# Side-chain replacements in a minibinder against a DUF6932 family protein

The target is a DUF6932 family protein from an unclassified Bifidobacterium.

Target sequence: MTLPTLEEFRKLEVLPYTRPSDPLSCTEEDVEGLFLFSQQRKSIWRCFMDWQKRVLRLFGSARFWLNGSFVTIKENPHDIDVVVIVSRKSFREAITLHSTEFADLTTHNDSDGNRVQPCSGMVDSFITVEEPKILGYWDNLWSSVNTDKHYLSDGITRKRYLEVTPA

Starting binder sequence: LEVLDDIGFEPISKEQQEKLLEEAKKDPKVRKVLRILRNMLYAEKKPFKNFPEAVKLIKESIEVLEKVLEELD

Predicted starting complex, target first:
């Protein structure tokens, strides 16, 4: 399955759910062709691309799952939701040898208990490991539409999310 | 320290918890890493509220980290 056109996507509002559930594989050009339909989205994507380069430098290789209101018809999402998937070895090495950079690249609570997100808040990221059970939890979560999504038509309860391959 | 890539992703045994405490006593860098992990996991606790197994795993991992860090204080 390929990404819809923007015209088709405005009618769909979300990427259609599939059985079995999995991310839709796409390129950075695919995302740029569909999801940058507002200035806010362009700003988010620019910061995501810079942040992604930092993640790849830190871990060597990684998979990126993308979700949230950015992957819907919402005009001006506040951020893009990202799960970074790395090997257990690279996770351990990164947090051990480069702990400050590791912390800067992921959503976390600061010393005052405030939630802090990368890219001045434009990227909401979690770094996880290549483990089928853990990825299954993310897949179940990210293929569901929360009832709080007032910018979507009633009755939309399931959807798909993306896996983007870096260039 | 091999247990660092299990915290948040696997149940942590009593033996692993004890080894984690021993390493954190020896090395302030390990203590810093544990605080980073706790702060990261605490920020993500909310998204999994409808998945009890994932909530349990995250909650128990945070509890291990807090116990170890409190014992060092």
């Amino acid at each position: 399955m390929t990404l819809p056109t923007l015209e088709e996507f405005r009618k769909l509002e979300v990427l259609p759910y599939t059985r079995p559930s999995d991310p839709l594989s796409c390129t950075e050009e695919d995302v740029e062709g569909l999801f940058l339909f507002s200035q806010q989205r362009k700003s988010i994507w620019r910061c995501f691309m810079d942040w992604q380069k930092r993640v790849l430098r830190l871990f060597g290789s990684a998979r990126f799952w993308l979700n949230g209101s950015f992957v819907t018809i919402k005009e001006n999402p506040h951020d893009i939701d990202v799960v970074v998937i790395v090997s257990r070895k690279s996770f351990r090495e990164a947090i051990t040898l480069h702990s400050t950079e590791f912390a800067d690249l992921t959503t976390h609570n600061d010393s005052d208990g405030n939630r802090v997100q990368p890219c001045s808040g434009m990227v909401d990221s979690f770094i996880t490991v290549e483990e089928p059970k853990i990825l299954g939890y993310w897949d179940n979560l990210w293929s569901s539409v929360n009832t709080d999504k007032h910018y979507l038509s009633d009755g939309i309860t399931r959807k798909r999310y993306l896996e983007v391959t870096p260039a | 320290l091999e247990v660092l890539d299990d915290i948040g992703f696997e149940p942590i045994s009593k033996e692993q918890q004890e080894k984690l405490l021993e390493e954190a006593k020896k090395d302030p860098k390990v203590r810093k890493v544990l605080r980073i992990l706790r702060n990261m996991l605490y920020a993500e606790k909310k998204p999994f509220k409808n998945f009890p197994e994932a909530v349990k795993l995250i909650k128990e991992s945070i509890e291990v980290l807090e116990k170890v860090l409190e014992e060092l204080d």

Every structure and outcome described here is a computed prediction, not a measurement.

## 1. F48->V + F51->V

With F48->V + F51->V, predicted affinity is far lower than for the starting design, which remains the incumbent. Binder F48, in helix 3, originally lies against target Y137 and W138, while F51, in the following loop, covers target N140 and L141. The mutant cannot be placed reliably on the target. Short, branched valines probably leave this largely aromatic and hydrophobic patch poorly covered, although the blame cannot be divided between them.

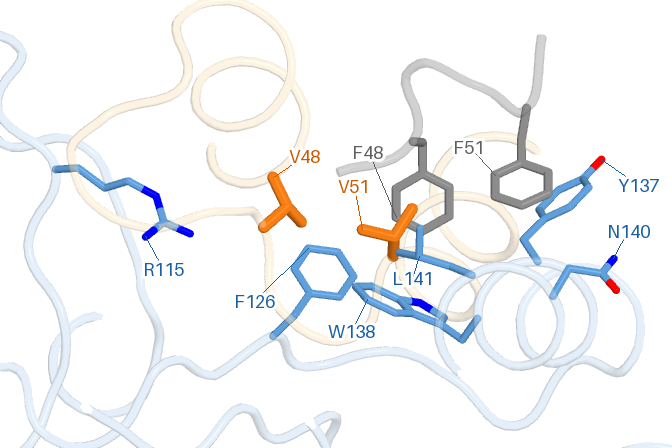
F48->V + F51->V laid onto the incumbent's pose near target Y137, W138, N140 and L141, with old side chains gray, new ones orange and target residues blue. These views use one predicted model apiece and draw its polar contacts as dashes; the text goes by what most predictions agree on, which may be fewer bonds.

## 2. Y42->P

Y42->P is predicted to impair binding greatly and is discarded. Binder Y42, in helix 3, only grazes target N109, so the lost contact hardly explains why the mutant has no dependable bound arrangement. Proline lacks a backbone amide hydrogen and may distort the helix at this particular point, close to where binder N39 makes a backbone hydrogen bond with target N109.

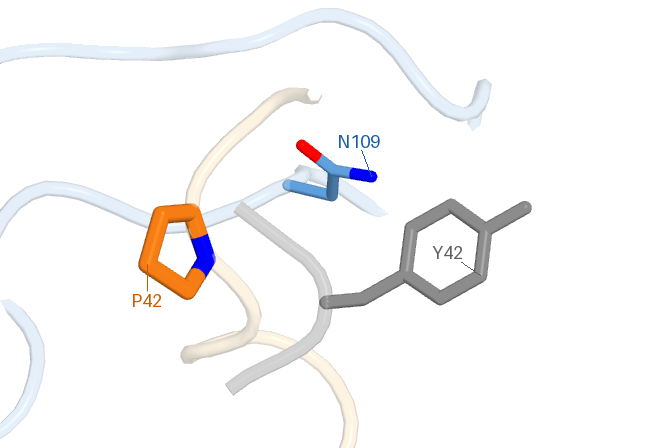
Y42->P laid onto the incumbent's pose beside target N109.

## 3. A43->P + E44->Q + F51->H

The mutant A43->P + E44->Q + F51->H is expected to be a stronger binder and becomes the incumbent. In helix 3, P43 keeps alanine's contacts with target T107 and H108 but loses the backbone hydrogen bond to target R115. Proline is thus accommodated right beside position 42. Q44 gives up glutamate's salt bridge with R115, escapes the nearby negative charge of target D124, and touches target W138 as well as F126. In the loop, H51 preserves the contacts with target N140 and L141.

A neutral residue may suit position 44 better, but no replacement is isolated here. The interface also shifts elsewhere, with binder F9 leaving target F91 and F126 for Y137 and W138.

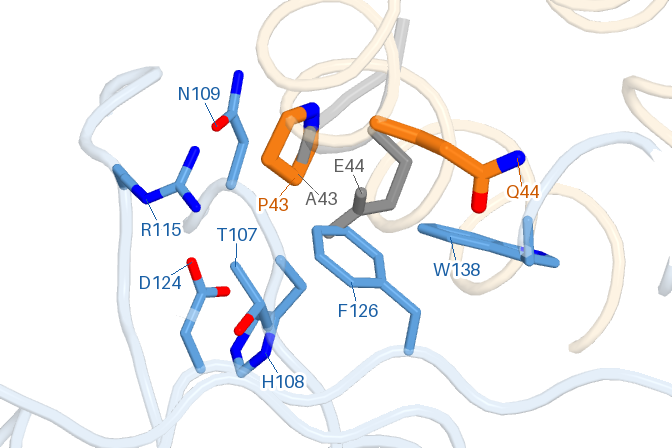
A43->P + E44->Q with target T107, H108, R115, D124, F126 and W138.

## 4. V33->M

Predicted affinity is essentially unchanged by V33->M, so the incumbent stays. Valine and methionine at this helix 3 position both rest against target I95 and T96. The longer chain finds no new partner, suggesting that a modest hydrophobic group is enough.

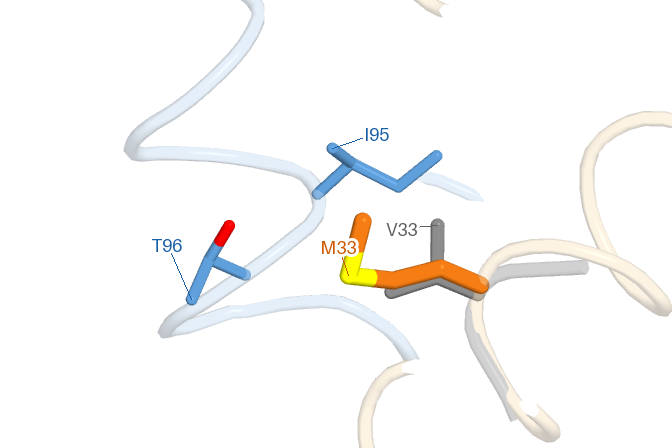
V33->M beside target I95 and T96.

## 5. D6->R + F9->L + K29->I

Together, D6->R + F9->L + K29->I are predicted to impair binding severely, and none is kept. In the incumbent, D6 in helix 1 pairs with target R88 and touches I134, loop residue F9 lies against target I134, Y137 and W138, and K29 in helix 3 has no persistent partner. The mutant yields no trustworthy complex. Losing the broad phenyl ring at position 9 is a plausible cause, but the charge reversal and the replacement at 29 cannot be excluded.

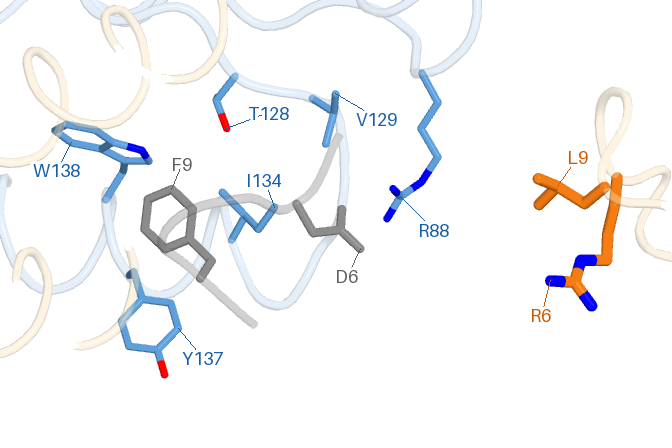
D6->R + F9->L laid onto the incumbent's pose near target R88, I134, Y137 and W138.

## 6. P43->Y

P43->Y is expected to bind about as well as the incumbent and is not adopted. From helix 3, tyrosine retains the contacts with target T107 and H108, reaches R115, D124 and F126, and hydrogen bonds to D124. Elsewhere, binder L57 meets target Y137 and binder V33 leaves target T96. Position 43 has room for a large ring, but the contacts do not explain why filling it brings no predicted gain.

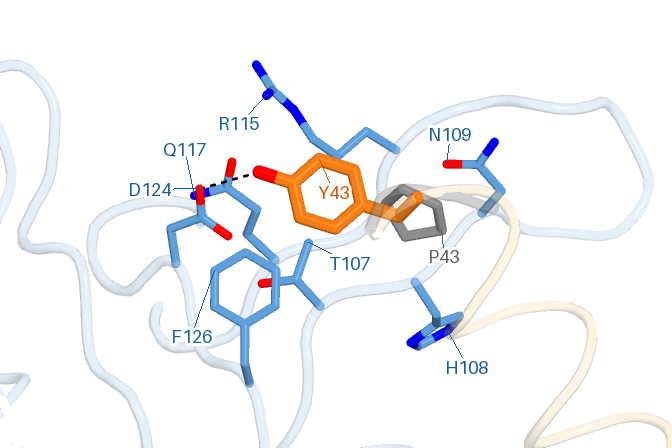
P43->Y with target T107, H108, R115, D124 and F126.

## 7. D5->E

D5->E leaves predicted affinity about level, and aspartate is retained. Either acid at this helix 1 position lies against target R88 and forms salt bridges with R88 and R92. These long, flexible arginines can presumably adjust to the extra methylene. The mutant also has binder K46 near the like-charged target R115.

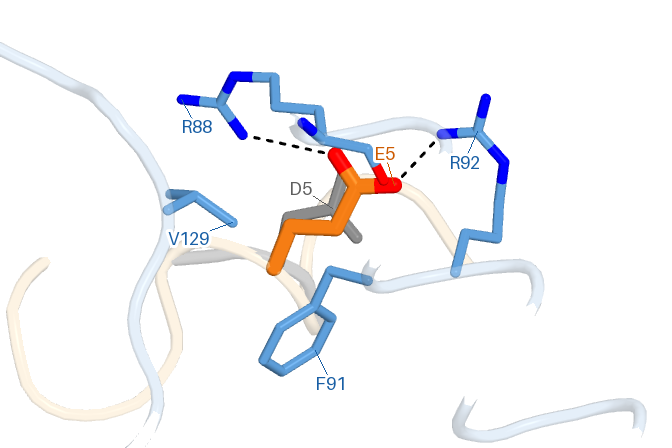
D5->E beside target R88, F91, R92 and V129.

## 8. L4->W + K32->H + Q44->M

For L4->W + K32->H + Q44->M, the prediction is little change in binding, and the incumbent stands. In helix 1, L4 only brushes target F91, whereas W4 settles against T96. In helix 3, H32 keeps lysine's hydrogen bond to target S99 but loses that to T100, and M44 retains target F126 while releasing W138. Binder I36 and M40 also lose contact with target A103 and T106, respectively. Gains and losses may cancel, or each replacement may matter little.

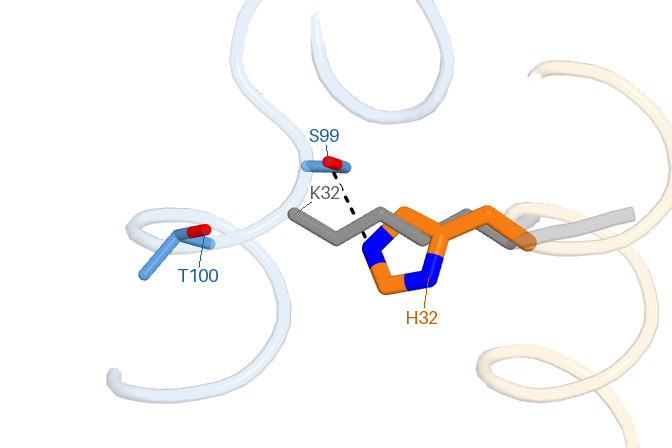
K32->H beside target S99 and T100.

## 9. L4->V + F48->L + A54->K

The mutant L4->V + F48->L + A54->K is expected to be a much weaker binder and is set aside. Its position on the target is uncertain, leaving only the old contacts as evidence. Binder L4 is marginal, but F48 spans target Y137, W138 and L141, and A54 in helix 4 sits against Y137. Leucine may fit poorly in place of the ring, or lysine may be unwelcome beside Y137. The combination does not distinguish these possibilities.

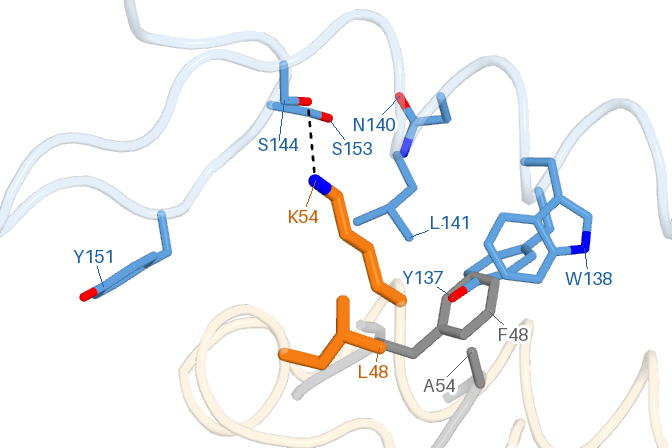
F48->L + A54->K laid onto the incumbent's pose near target Y137, W138, N140 and L141.

## 10. S13->T + P47->V

S13->T + P47->V is predicted to improve binding, and both replacements enter the incumbent. Loop position 13 has no lasting target contact with either side chain. In helix 3, P47 touches only target F126, whereas V47 also reaches W138 and L141. Elsewhere, binder D5, P43 and L57 gain contacts with target F91, F126 and Y137, respectively.

Valine is the likelier contributor, since it adds nonpolar contact within a hydrophobic patch and restores a backbone amide hydrogen to the helix. It is not tested alone, however.

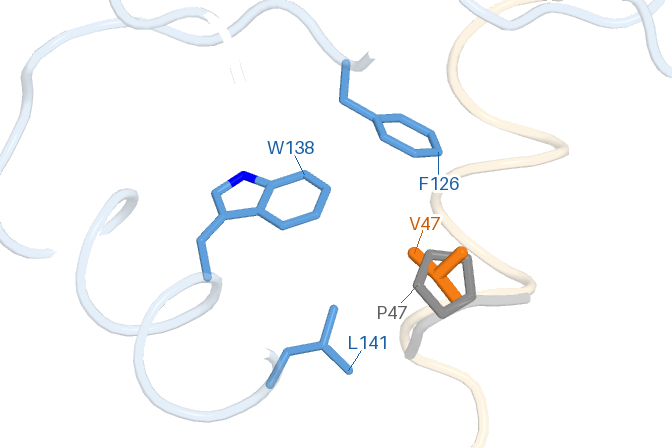
P47->V with target F126, W138 and L141.

## 11. D6->K

Predicted affinity is higher with D6->K, which is carried forward. Aspartate in helix 1 forms a salt bridge with target R88, while lysine scarcely reaches that residue. In exchange, binder E10 pairs with R88 and binder D5 regains a backbone hydrogen bond to it. The contacts of D5 with target F91 and of binder K32 with target S99 are lost.

One reading is that D5, D6 and E10 crowd too much negative charge together, and that removing the middle acid lets the others engage R88 better. An existing salt bridge is not necessarily worth preserving.

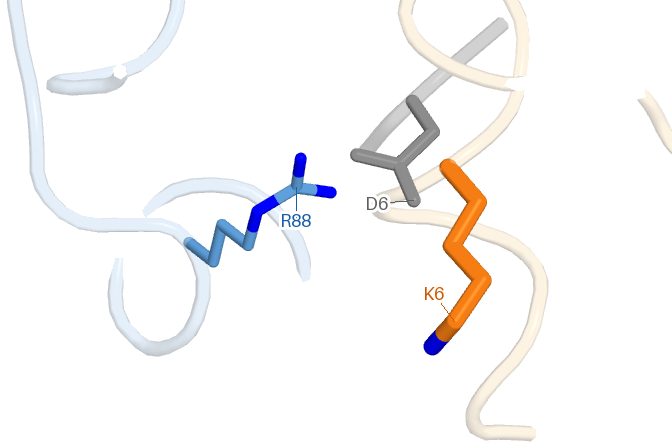
D6->K beside target R88.

## 12. K32->Q + F48->Q

K32->Q + F48->Q makes little difference to predicted binding and is not retained. Both sit in helix 3, where Q32 loses lysine's hydrogen bond to target T100 and Q48 only skims target Y137, W138 and L141. Binder Q44 gains a hydrogen bond to the backbone of target I127, while binder H51 moves from target N140 and L141 to Y137.

Phenylalanine at 48 is therefore dispensable in this setting, perhaps because V47 now covers W138 and L141. This cautions against blaming mutants 1 and 9 on the loss of F48 alone.

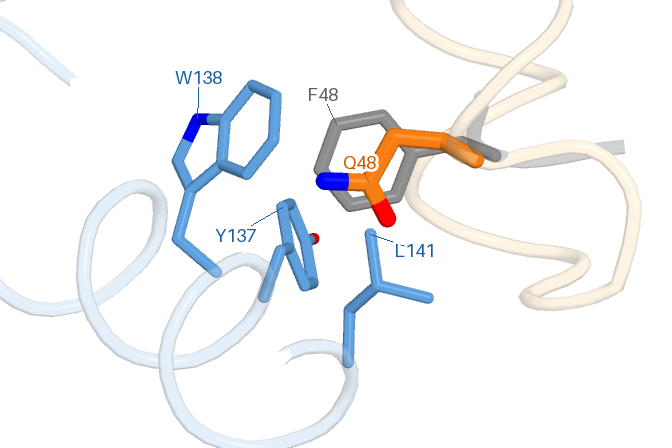
F48->Q with target Y137, W138 and L141.

## 13. A54->E

With A54->E, predicted affinity is comparable to the incumbent's, and alanine stays. Glutamate in helix 4 maintains the contact with target Y137, although neighbouring binder E53 loses its own. Position 54 can evidently hold a longer, charged side chain, so size alone is an unlikely objection to the lysine in mutant 9.

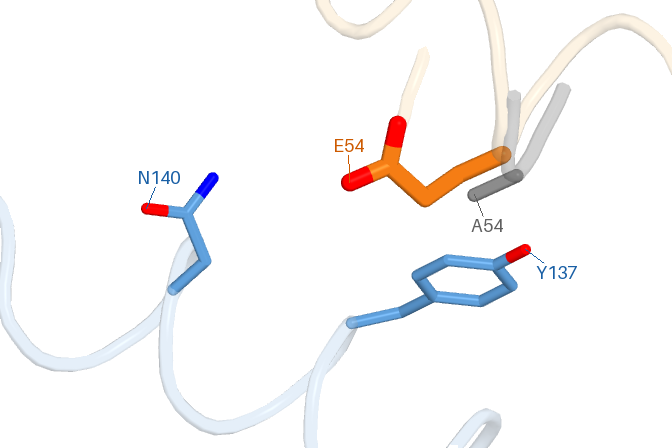
A54->E beside target Y137 and N140.

## 14. E2->Q

E2->Q is predicted to be neutral for binding and is not taken up. Glutamate near the start of helix 1 makes only glancing contact with target R92, whereas glutamine hydrogen bonds to it. Such a peripheral bond probably offers little over bonding to water.

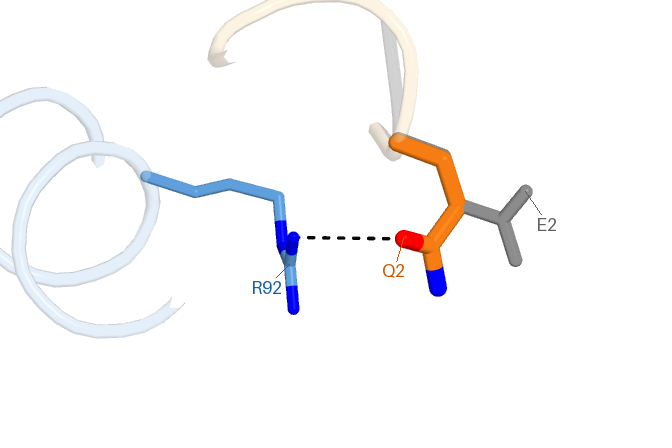
E2->Q beside target R92.

## 15. L4->F + K6->R + E53->N

The mutant L4->F + K6->R + E53->N is expected to bind much like the incumbent, which is kept. In helix 1, F4 meets target I95 as leucine does, and R6, like lysine, remains at the fringe of target R88. In helix 4, N53 loses glutamate's contact with target Y137, and elsewhere binder I36 leaves target I95. The tolerance of R6 here points toward F9->L or K29->I as the difficulty in mutant 5, although the backgrounds differ.

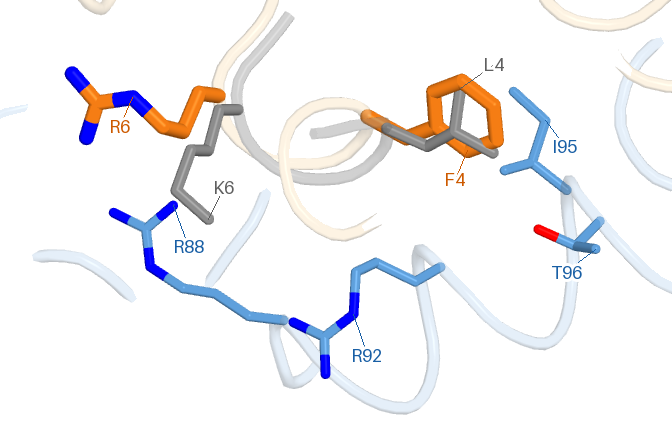
L4->F + K6->R with target R88, R92, I95 and T96.

## 16. D5->E + E10->D + Q44->A

Predicted affinity is lower for D5->E + E10->D + Q44->A, so the incumbent is unchanged. Binder E5 keeps the salt bridge with target R92 and gains contacts with F91 and V129, but loses both the salt bridge and the backbone hydrogen bond to R88. In the loop, the shorter D10 also loses its salt bridge with R88. A44 still touches target F126.

Since D5->E alone is neutral in an earlier background, shortening E10 and leaving R88 without an acidic partner is a plausible explanation. The smaller side chain at 44 may also contribute.

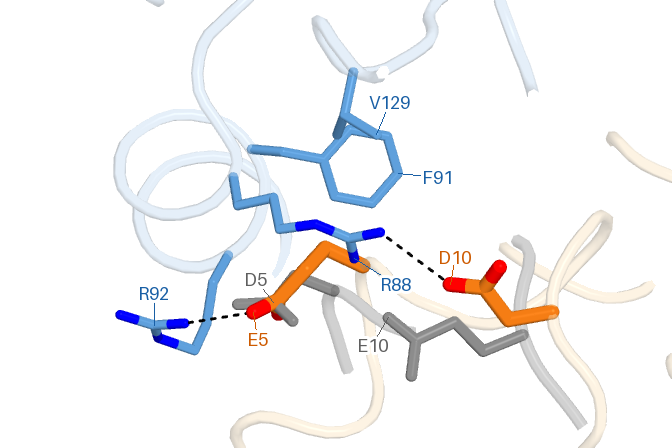
D5->E + E10->D with target R88, F91, R92 and V129.

## The final design and what the target favors

The best design is mutant 11, which carries D6->K + S13->T + A43->P + E44->Q + P47->V + F51->H. Its predicted affinity is far higher than that of the starting design, and its interface is modelled with confidence.

Final binder sequence: LEVLDKIGFEPITKEQQEKLLEEAKKDPKVRKVLRILRNMLYPQKKVFKNHPEAVKLIKESIEVLEKVLEELD

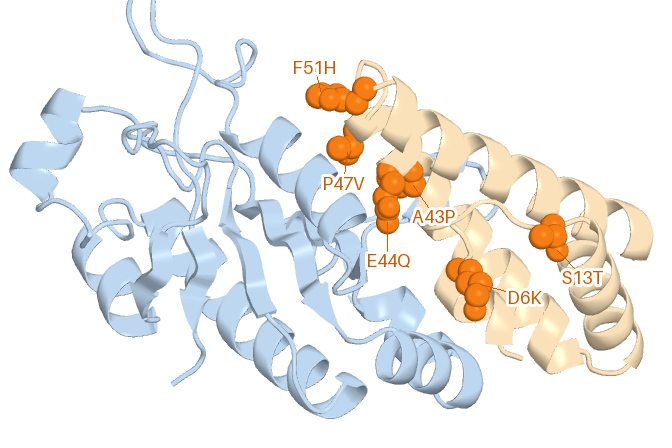
The whole final complex, with the target pale blue, the binder pale orange and side chains that differ from the start shown as orange spheres.

The predictions favor a broad hydrophobic interface with selected polar contacts. Binder F9 covers target F91, T128, V129 and I134, while binder V33, I36, L37 and M40 line the target helix bearing F91, I95 and F102, although I36, L37 and M40 are never varied. Valine at binder position 47 suits target F126, W138 and L141, supported by F48 and H51, which together reach target Y137 through L141.

Target R88 and R92 favor an acid at binder position 5 and glutamate at 10, with a basic residue preferred to aspartate at 6. Binder N39 supplies a backbone hydrogen bond to target N109, and neutral glutamine or methionine is accommodated at 44. Extra bulk at binder positions 4, 33, 43 and 54 brings no evident predicted benefit.

The clearest replacement to avoid is proline at binder position 42. On evidence from combined replacements only, the predictions also discourage valines at both 48 and 51, leucine at 48 alongside lysine at 54, a smaller side chain at 9, and changes that leave target R88 without an acidic partner.